Interviewer: The target is a bacterial DUF2063 domain-containing protein.

Its sequence: MRPSPATNLSWLLSARVFLPGSPPSSLPLSAAQAAGAGLALAATPARLHPSAHLFWFDWTAPSLWLAHRYPSEQQDLSWRSEPEGLLIHRPGAEVRARRLSRTEWVFLDACRKGRPFGVASLAARSVRPMADISSLFADLIALGSFDSAGLRSHRP

The starting minibinder: MTAKEIVEKIKELGLDIPEEEVKRFMEILDKRKPEPSDSFYLKNIISAAQLILVEENLDDPDFSEEGQELIKKL

Modelled complex:
């Protein structure tokens, strides 16, 4: 039943043993923690929540999956022929997902690579110079996108 | 393309998705784009099927890295 992991996703079913009853090993970064870091946040290396997965598609797969997964929330989904990103994660008890613009994806990708939040902001603005980074960051914090443990690396 | 034909193509890639799920994806796509090409069906449905598996395995660090590599190959 478990074929080689090289080409077959059925191996993925064995990992379900780790989901139920596993304690959260990391809490998501809260708005209060970000506010408490203040101006130092820009220099703080970012860390995504350990469950976070980022994707970039040249097609509408995120919209298709979201419409299937959350049918009541996607009744008026407008299909675009433009590329789409996706953040999918489980920061608490339930899976959460967000379709990503190019700007949001670039920000999160920089954070996935451990860049400081300020560097991630510059990367996002290289894509969209007029980007409202404060709103983008607040939305991503509310989704539980980041690891609270990332602030400890700057606290000695 | 029929749902059965799509299921067979998906199995060639190592994914095992029930025909019912493929039919649901096709229904959603048909509502949004009146006459999608076979290529449009295949790439969207394959990617969405992989996202189902990603969702089921979010806490597995081995899957996280491996799953991202598989999606990049599509």
């Amino acid at each position: 039943m478990r074929p080689s992991p090289a080409t077959n996703l059925s191996w993925l079913l064995s990992a379900r043993v780790f989901l139920p009853g596993s304690p959260p090993s990391s809490l998501p970064l809260s708005a209060a923690q970000a506010a408490g870091a203040g101006l130092a946040l820009a220099a703080t290396p970012a860390r995504l929540h350990p469950s976070a997965h980022l994707f970039w598609f040249d097609w509408t797969a995120p919209s298709l999956w979201l419409a299937h997964r959350y049918p009541s929330e996607q009744q008026d989904l407008s299909w675009r022929s433009e590329p789409e990103g996706l953040l999918i994660h489980r920061p608490g008890a339930e899976v959460r997902a967000r379709r990503l613009s190019r700007t949001e994806w670039v920000f999160l990708d920089a954070c996935r690579k451990g860049r400081p939040f300020g560097v991630a902001s510059l990367a996002a603005r290289s894509v969209r110079p007029m980007a409202d980074i404060s709103s983008l960051f607040a939305d991503l914090i509310a989704l539980g996108s980041f690891d609270s443990a990332g602030l400890r690396s700057h606290r000695p | 393309m029929t749902a059965k034909e799509i299921v067979e193509k998906i199995k060639e890639l190592g994914l095992d998705i029930p025909e019912e799920e493929v039919k649901r994806f096709m229904e959603i796509l048909d509502k949004r784009k009146p006459e999608p090409s076979d290529s449009f069906y295949l790439k969207n449905i394959i990617s969405a099927a992989q996202l189902i598996l990603v969702e089921e395995n979010l806490d597995d660090p081995d899957f996280s890295e491996e799953g991202q590599e598989l999606i990049k190959k599509l």

Designer: All structures and binding outcomes here come from computational prediction, not measurement.

Interviewer: What happens when the binder carries p.Ile28Glu/p.Leu51Trp?

Designer: Predicted affinity is far lower, and no reliable binding mode emerges. In the parent, Ile28 on helix 2 rests against target Leu64, Ala67 and His68, while Leu51 on helix 3 sits among target Phe55, Phe57, Trp65 and Leu86. Glutamate puts charge on a largely nonpolar patch and tryptophan may crowd the pocket, so either could be responsible.

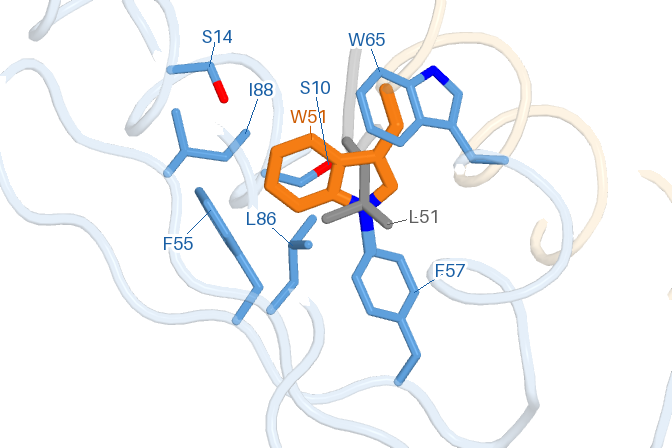
The p.Leu51Trp site near target Phe55, Phe57, Trp65 and Leu86, with the old side chain gray, the new one orange and target residues blue. In every panel, a dashed line is a polar contact in that particular model; the description keeps to bonds found in a majority of the models.

Interviewer: And p.Gln50Phe/p.Glu55Asp?

Designer: The calculation strongly disfavors it and cannot place the binder with confidence. On the parent's helix 3, Gln50 has no consistent partner, whereas Glu55 lies against target Trp65, Ile88 and Val95 and forms a salt bridge with target Arg69. Aspartate keeps the charge with less reach, but these contacts don't explain so large a loss.

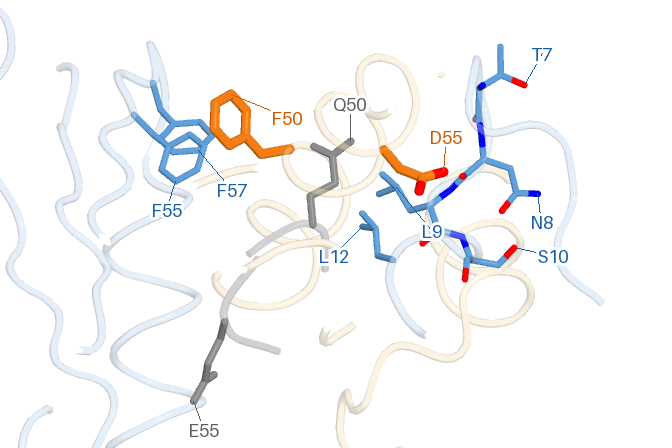
The mutations p.Gln50Phe/p.Glu55Asp, overlaid on the parent's pose, with target Leu9, Phe55 and Phe57.

Interviewer: How does p.Gly14Ser/p.Glu21Ser/p.Glu55Val/p.Gln68Phe fare?

Designer: It is predicted to be very damaging, leaving the binding mode uncertain. The binder's loop residue Gly14 has no regular contact, but the others make polar links to the target: Glu21 to His68, Glu55 to Arg69 and Gln68 to Arg112. Valine and phenylalanine cannot replace such links and serine is short, so the losses may add up.

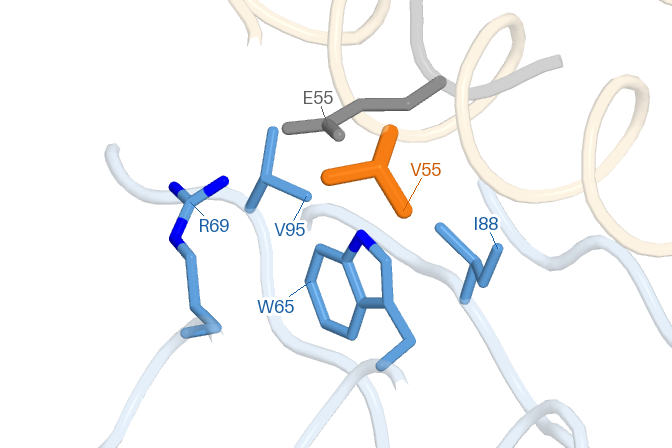
The p.Glu55Val site beside target Trp65, Arg69, Ile88 and Val95.

Interviewer: What about p.Ile28Pro/p.Val54Ala?

Designer: Predicted affinity falls sharply, with no dependable model of the complex. Proline probably distorts binder helix 2 where Ile28 meets target Leu64 and His68. On helix 3, alanine offers less nonpolar surface than Val54 for covering target His53 and Phe55.

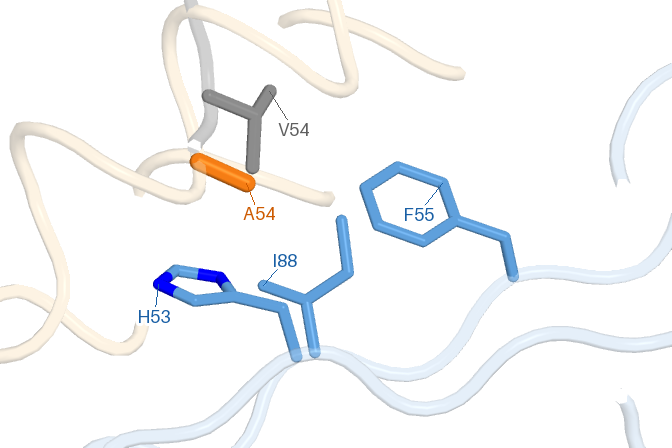
The p.Val54Ala site with target His53, Phe55 and Ile88.

Interviewer: Next is p.Leu29Lys/p.Glu55Lys.

Designer: This candidate is heavily disfavored by the calculation, and its position on the target is unresolved. The parent's Leu29, on helix 2, touches target Leu64 and Trp79, nonpolar company for a lysine. Reversing the charge at binder position 55 would also turn attraction to target Arg69 into repulsion.

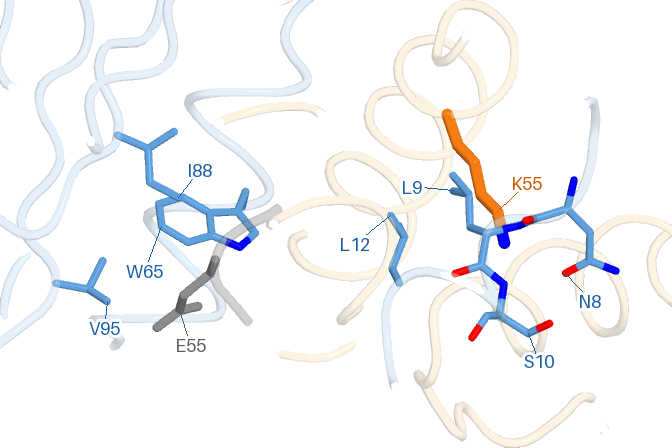
The mutation p.Glu55Lys, overlaid on the parent's pose, with target Trp65, Ile88 and Val95.

Interviewer: What does p.Phe25Ile/p.Leu51His/p.Leu58Lys do?

Designer: Predicted affinity is much lower, again without a trustworthy pose. Binder Phe25 normally covers target Leu64 and His68, Leu51 fills the aromatic pocket, and Leu58, in the loop after helix 3, lies against target His53, Ile88, His89, Arg90 and Val95. Losing a ring, adding polarity to the pocket and placing lysine near an arginine could each hurt.

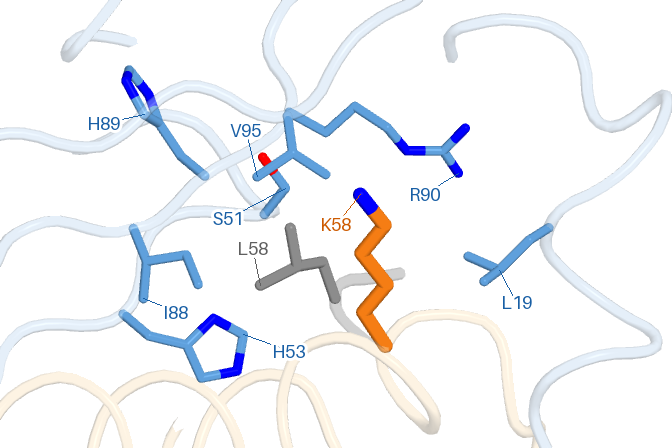
The mutation p.Leu58Lys, overlaid on the parent's pose, among target His53, Ile88, Arg90 and Val95.

Interviewer: And p.Arg32Lys/p.Leu58Pro?

Designer: The pair is predicted to be damaging, and the placement is uncertain. Binder Arg32, on helix 2, leans on target Trp79; lysine keeps its charge but lacks the flat group that suits an aromatic ring. Proline may constrain the binder loop that meets target Ile88 and Val95.

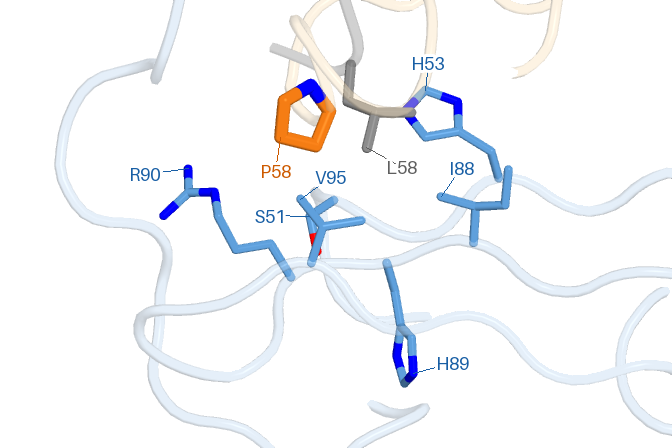
The p.Leu58Pro site with target His53, Ile88, Arg90 and Val95.

Interviewer: How about p.Arg32Met/p.Glu55Asp/p.Leu58Ala/p.Glu66Asn?

Designer: These are predicted to be tolerated, with affinity about unchanged, so the parent stays. The binder shifts, and its Met32 contacts target Thr60, Ser63 and Leu77, with a backbone-to-backbone hydrogen bond to target Trp79. Binder Asp55 keeps the salt bridge to target Arg69, Ala58 reaches only target Val95, and Asn66 has no partner. Binder Leu29 also loses target Trp79. Gains may offset losses, and aspartate evidently can serve at position 55.

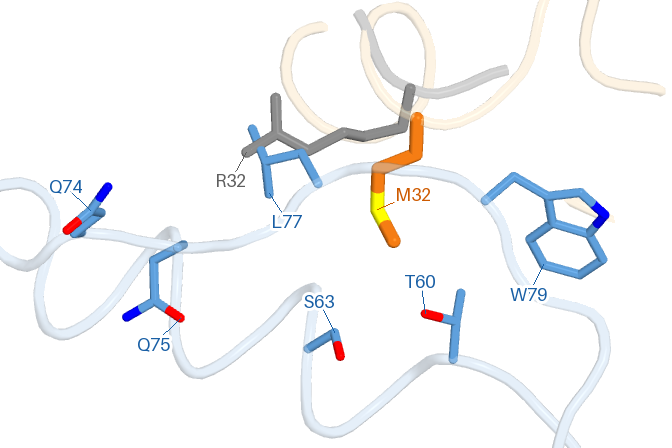
The p.Arg32Met site with target Thr60, Ser63, Leu77 and Trp79.

Interviewer: What comes of p.Gly14Thr/p.Leu53Trp/p.Ile71Leu?

Designer: The calculation disfavors it by a wide margin and yields no convincing complex. Among these binder residues, only Ile71 on helix 4 consistently touches the target, at Phe55 and Phe57, and leucine is a mild substitute. The contacts give no clear explanation, though replacing a loop glycine or adding a bulky tryptophan might disturb the binder's fold.

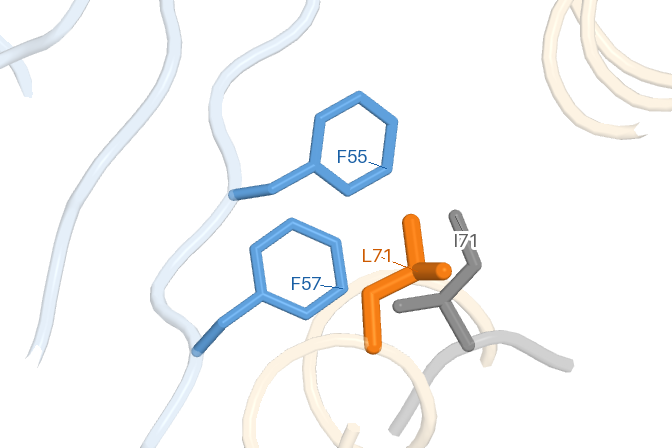
The mutation p.Ile71Leu, overlaid on the parent's pose, beside target Phe55 and Phe57.

Interviewer: And p.Gln50Phe/p.Ile52Gln?

Designer: Predicted affinity is higher, and this becomes the parent. On binder helix 3, Phe50 now contacts target Leu9 and Phe55, where glutamine had no partner. Gln52 hydrogen-bonds to target Trp65, which isoleucine only grazed. Binder Ile71 also trades target Phe55 for Trp59. Extra nonpolar coverage and the new bond may both help, but Phe50 also appeared in a strongly disfavored candidate, so context seems to matter.

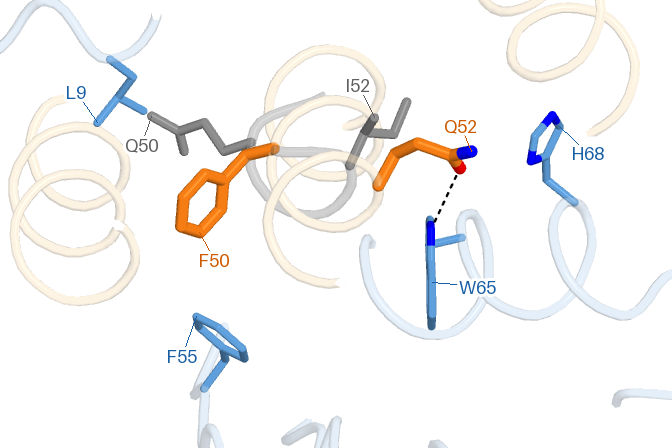
The mutations p.Gln50Phe/p.Ile52Gln with target Leu9, Phe55, Trp65 and His68.

Interviewer: What is the prediction for p.Gly14Ala/p.Leu29Arg/p.Ser47Ile?

Designer: Affinity is predicted to be lower, and the binder adopts a different pose. Its Arg29 loses leucine's contact with target Leu64, while Ala14 only brushes the target. On helix 3, Ile47 still meets target Phe57 but cannot make serine's hydrogen bond to target Trp59. That small polar side chain may help position the helix.

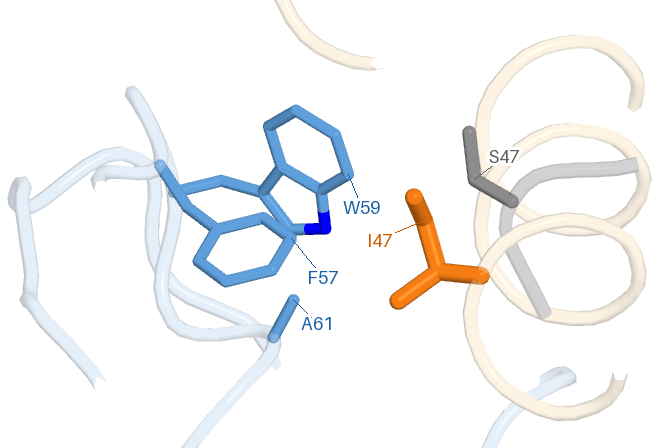
The p.Ser47Ile site with target Phe57, Trp59 and Ala61, the parent overlaid on the new pose.

Interviewer: Now p.Lys33Met/p.Leu58Ile/p.Ser64Asp.

Designer: This set is predicted to be highly advantageous and is carried forward. In the binder's loops, Met33 keeps lysine's contact with target Trp79 and adds Ser81, while Ile58 keeps leucine's partners and adds target Arg90 and a backbone hydrogen bond to target His53. On helix 4, Ser64 merely touched that histidine; Asp64 hydrogen-bonds to it and to the backbone of target Leu54, and forms a salt bridge with target Arg112. Binder Arg32 also gains bonds to the backbone of target Asp76 and Trp79. Charge pairing and closer packing are plausible causes, though no mutation can be credited alone.

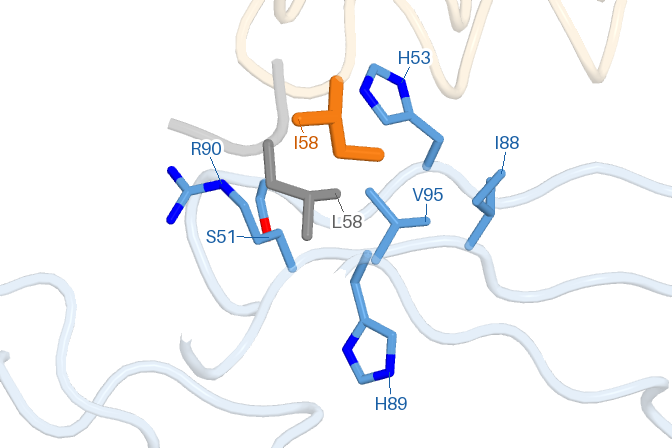
The p.Leu58Ile site among target His53, Ile88, His89, Arg90 and Val95.

Interviewer: What about p.Arg32Lys/p.Glu55Asn/p.Phe63Met?

Designer: Predicted affinity drops steeply, and no credible pose remains. Lysine may not reproduce the fit of binder Arg32 against target Asp76, Leu77 and Trp79, and neutral Asn55 cannot form the salt bridge to target Arg69. The parent's Phe63, on helix 4, hardly reaches the target, making it a less obvious suspect.

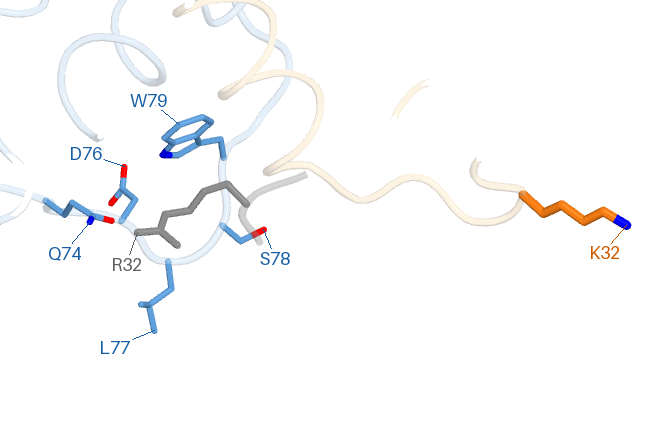
The mutation p.Arg32Lys, overlaid on the parent's pose, near target Asp76, Leu77 and Trp79.

Interviewer: And p.Ala48Trp/p.Phe63Glu/p.Asp64Leu/p.Glu66Ile?

Designer: It is strongly disfavored by the calculation. Binder Ala48 fits against target Leu64 and Trp65; tryptophan gives up the leucine and hydrogen-bonds to target His68 as the pose shifts. The binder's new Leu64 loses aspartate's bonds to target His53, Leu54 and Arg112, while its Glu63 and Ile66 make little or no contact. Binder Asn44 also loses its bonds to target Thr60. Bulk at position 48 may be displacing helix 3.

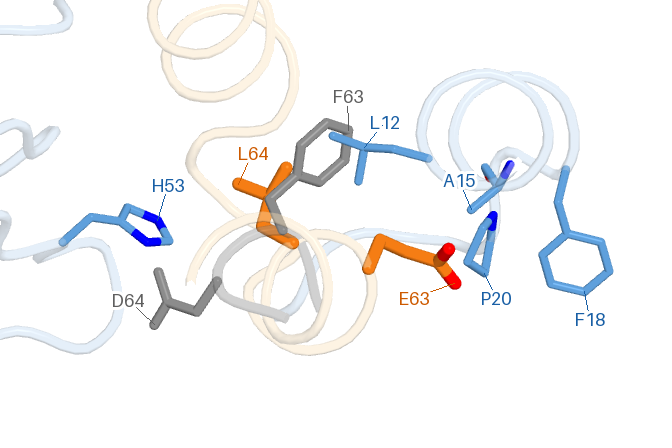
The mutations p.Phe63Glu/p.Asp64Leu with target Leu12, Phe18 and His53, the parent overlaid on the new pose.

Interviewer: How does p.Arg32Val/p.Asp59Tyr turn out?

Designer: Predicted affinity is far lower. Binder Val32 touches target Leu64, Leu77 and Trp79, but the hydrogen bonds at this position disappear. In the binder loop, Tyr59 contacts target Ser51 and bonds to the backbone of target Arg90, sacrificing aspartate's salt bridge to that arginine. The pose shifts, and binder Asn44 loses its bond to the target's Thr60 backbone. The new contacts apparently don't compensate.

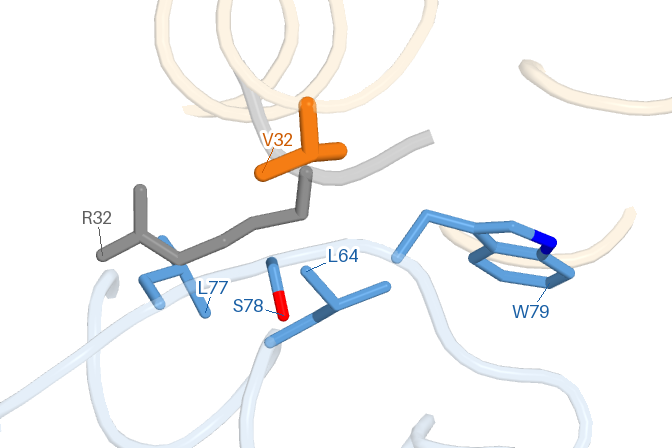
The p.Arg32Val site with target Leu64, Leu77 and Trp79, the parent overlaid on the new pose.

Interviewer: What happens with p.Ile45Val/p.Asn57Glu/p.Phe63Met/p.Glu66Lys?

Designer: The calculation favors it, making it the new parent. Binder Met63 settles against target His53, which phenylalanine scarcely touched, perhaps because it is more flexible. Like their predecessors, binder Val45 and Glu57 only skim target Leu64 and His53 respectively, and Lys66 has no partner. Such modest changes don't fully explain the gain, and Met63 didn't rescue the earlier candidate carrying it.

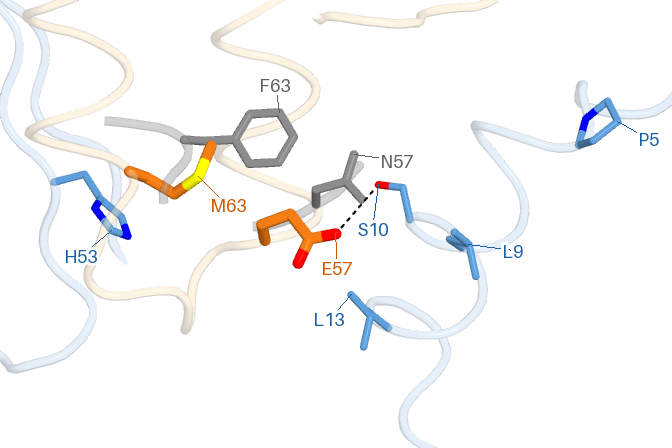
The mutations p.Asn57Glu/p.Phe63Met with target Pro5, Leu9, Leu13 and His53.

Interviewer: And p.Asn44Tyr/p.Ala48Val/p.Phe50Ile?

Designer: These helix 3 mutations are predicted to be severely damaging. Binder Asn44 hydrogen-bonds to target Thr60 and the backbone of Thr60 and Ala61; tyrosine bonds to target His68 instead, in a shifted pose. Binder Val48 also moves to that histidine, leaving target Leu64 and Trp65, and Ile50 loses target Phe55. Larger residues at 44 and 48 probably prevent the helix from seating closely.

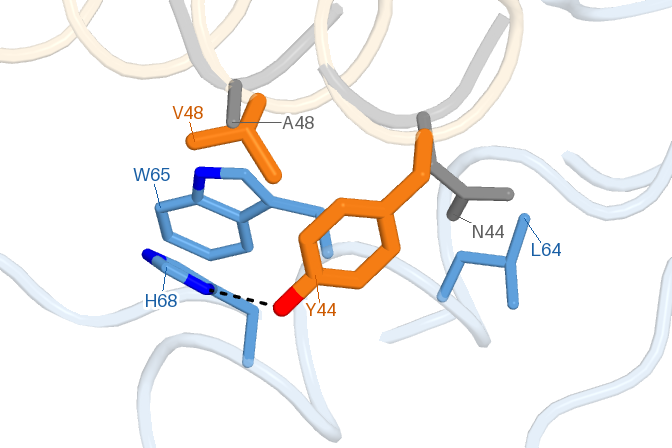
The mutations p.Asn44Tyr/p.Ala48Val with target Leu64, Trp65 and His68, the parent overlaid on the new pose.

Interviewer: Which design is best overall?

Designer: The current parent, which combines p.Gln50Phe/p.Ile52Gln, p.Lys33Met/p.Leu58Ile/p.Ser64Asp and p.Ile45Val/p.Asn57Glu/p.Phe63Met/p.Glu66Lys. Its predicted affinity is far higher than the starting design's, and its interface is modelled with confidence.

Its sequence: MTAKEIVEKIKELGLDIPEEEVKRFMEILDKRMPEPSDSFYLKNVISAAFLQLVEEEIDDPDMDEKGQELIKKL

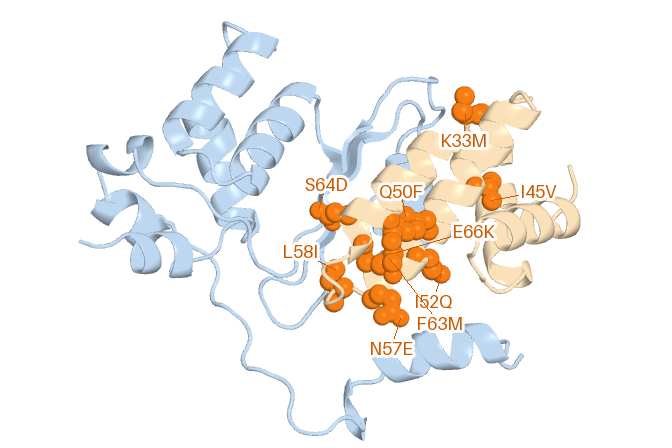
The final complex, with the target pale blue, the binder pale orange and side chains that differ from the start as orange spheres.

Interviewer: So what does this target want from a binder?

Designer: The predictions favor a nonpolar center with well-placed polar anchors. Binder Phe50, Leu51, Val54, Ile58 and Ile71 cover the target surface formed by His53, Phe55, Phe57, Trp65 and Ile88. Binder Phe25, Ile28, Leu29 and Met33 supply nonpolar contacts around target Leu64, His68 and Trp79, and position 32 seems to suit a long arginine or methionine.

Close to the target, the binder keeps compact side chains: Asn44 bonding to target Thr60, Ser47 bonding to target Trp59, and Ala48 against target Leu64 and Trp65. Acids at binder positions 55, 59 and 64 pair with target Arg69, Arg90 and Arg112 respectively.

Since every candidate combines mutations, individual preferences remain inferences. The predictions argue against removing those acids, enlarging the compact residues, putting charge into the nonpolar contacts, or introducing proline at the interface.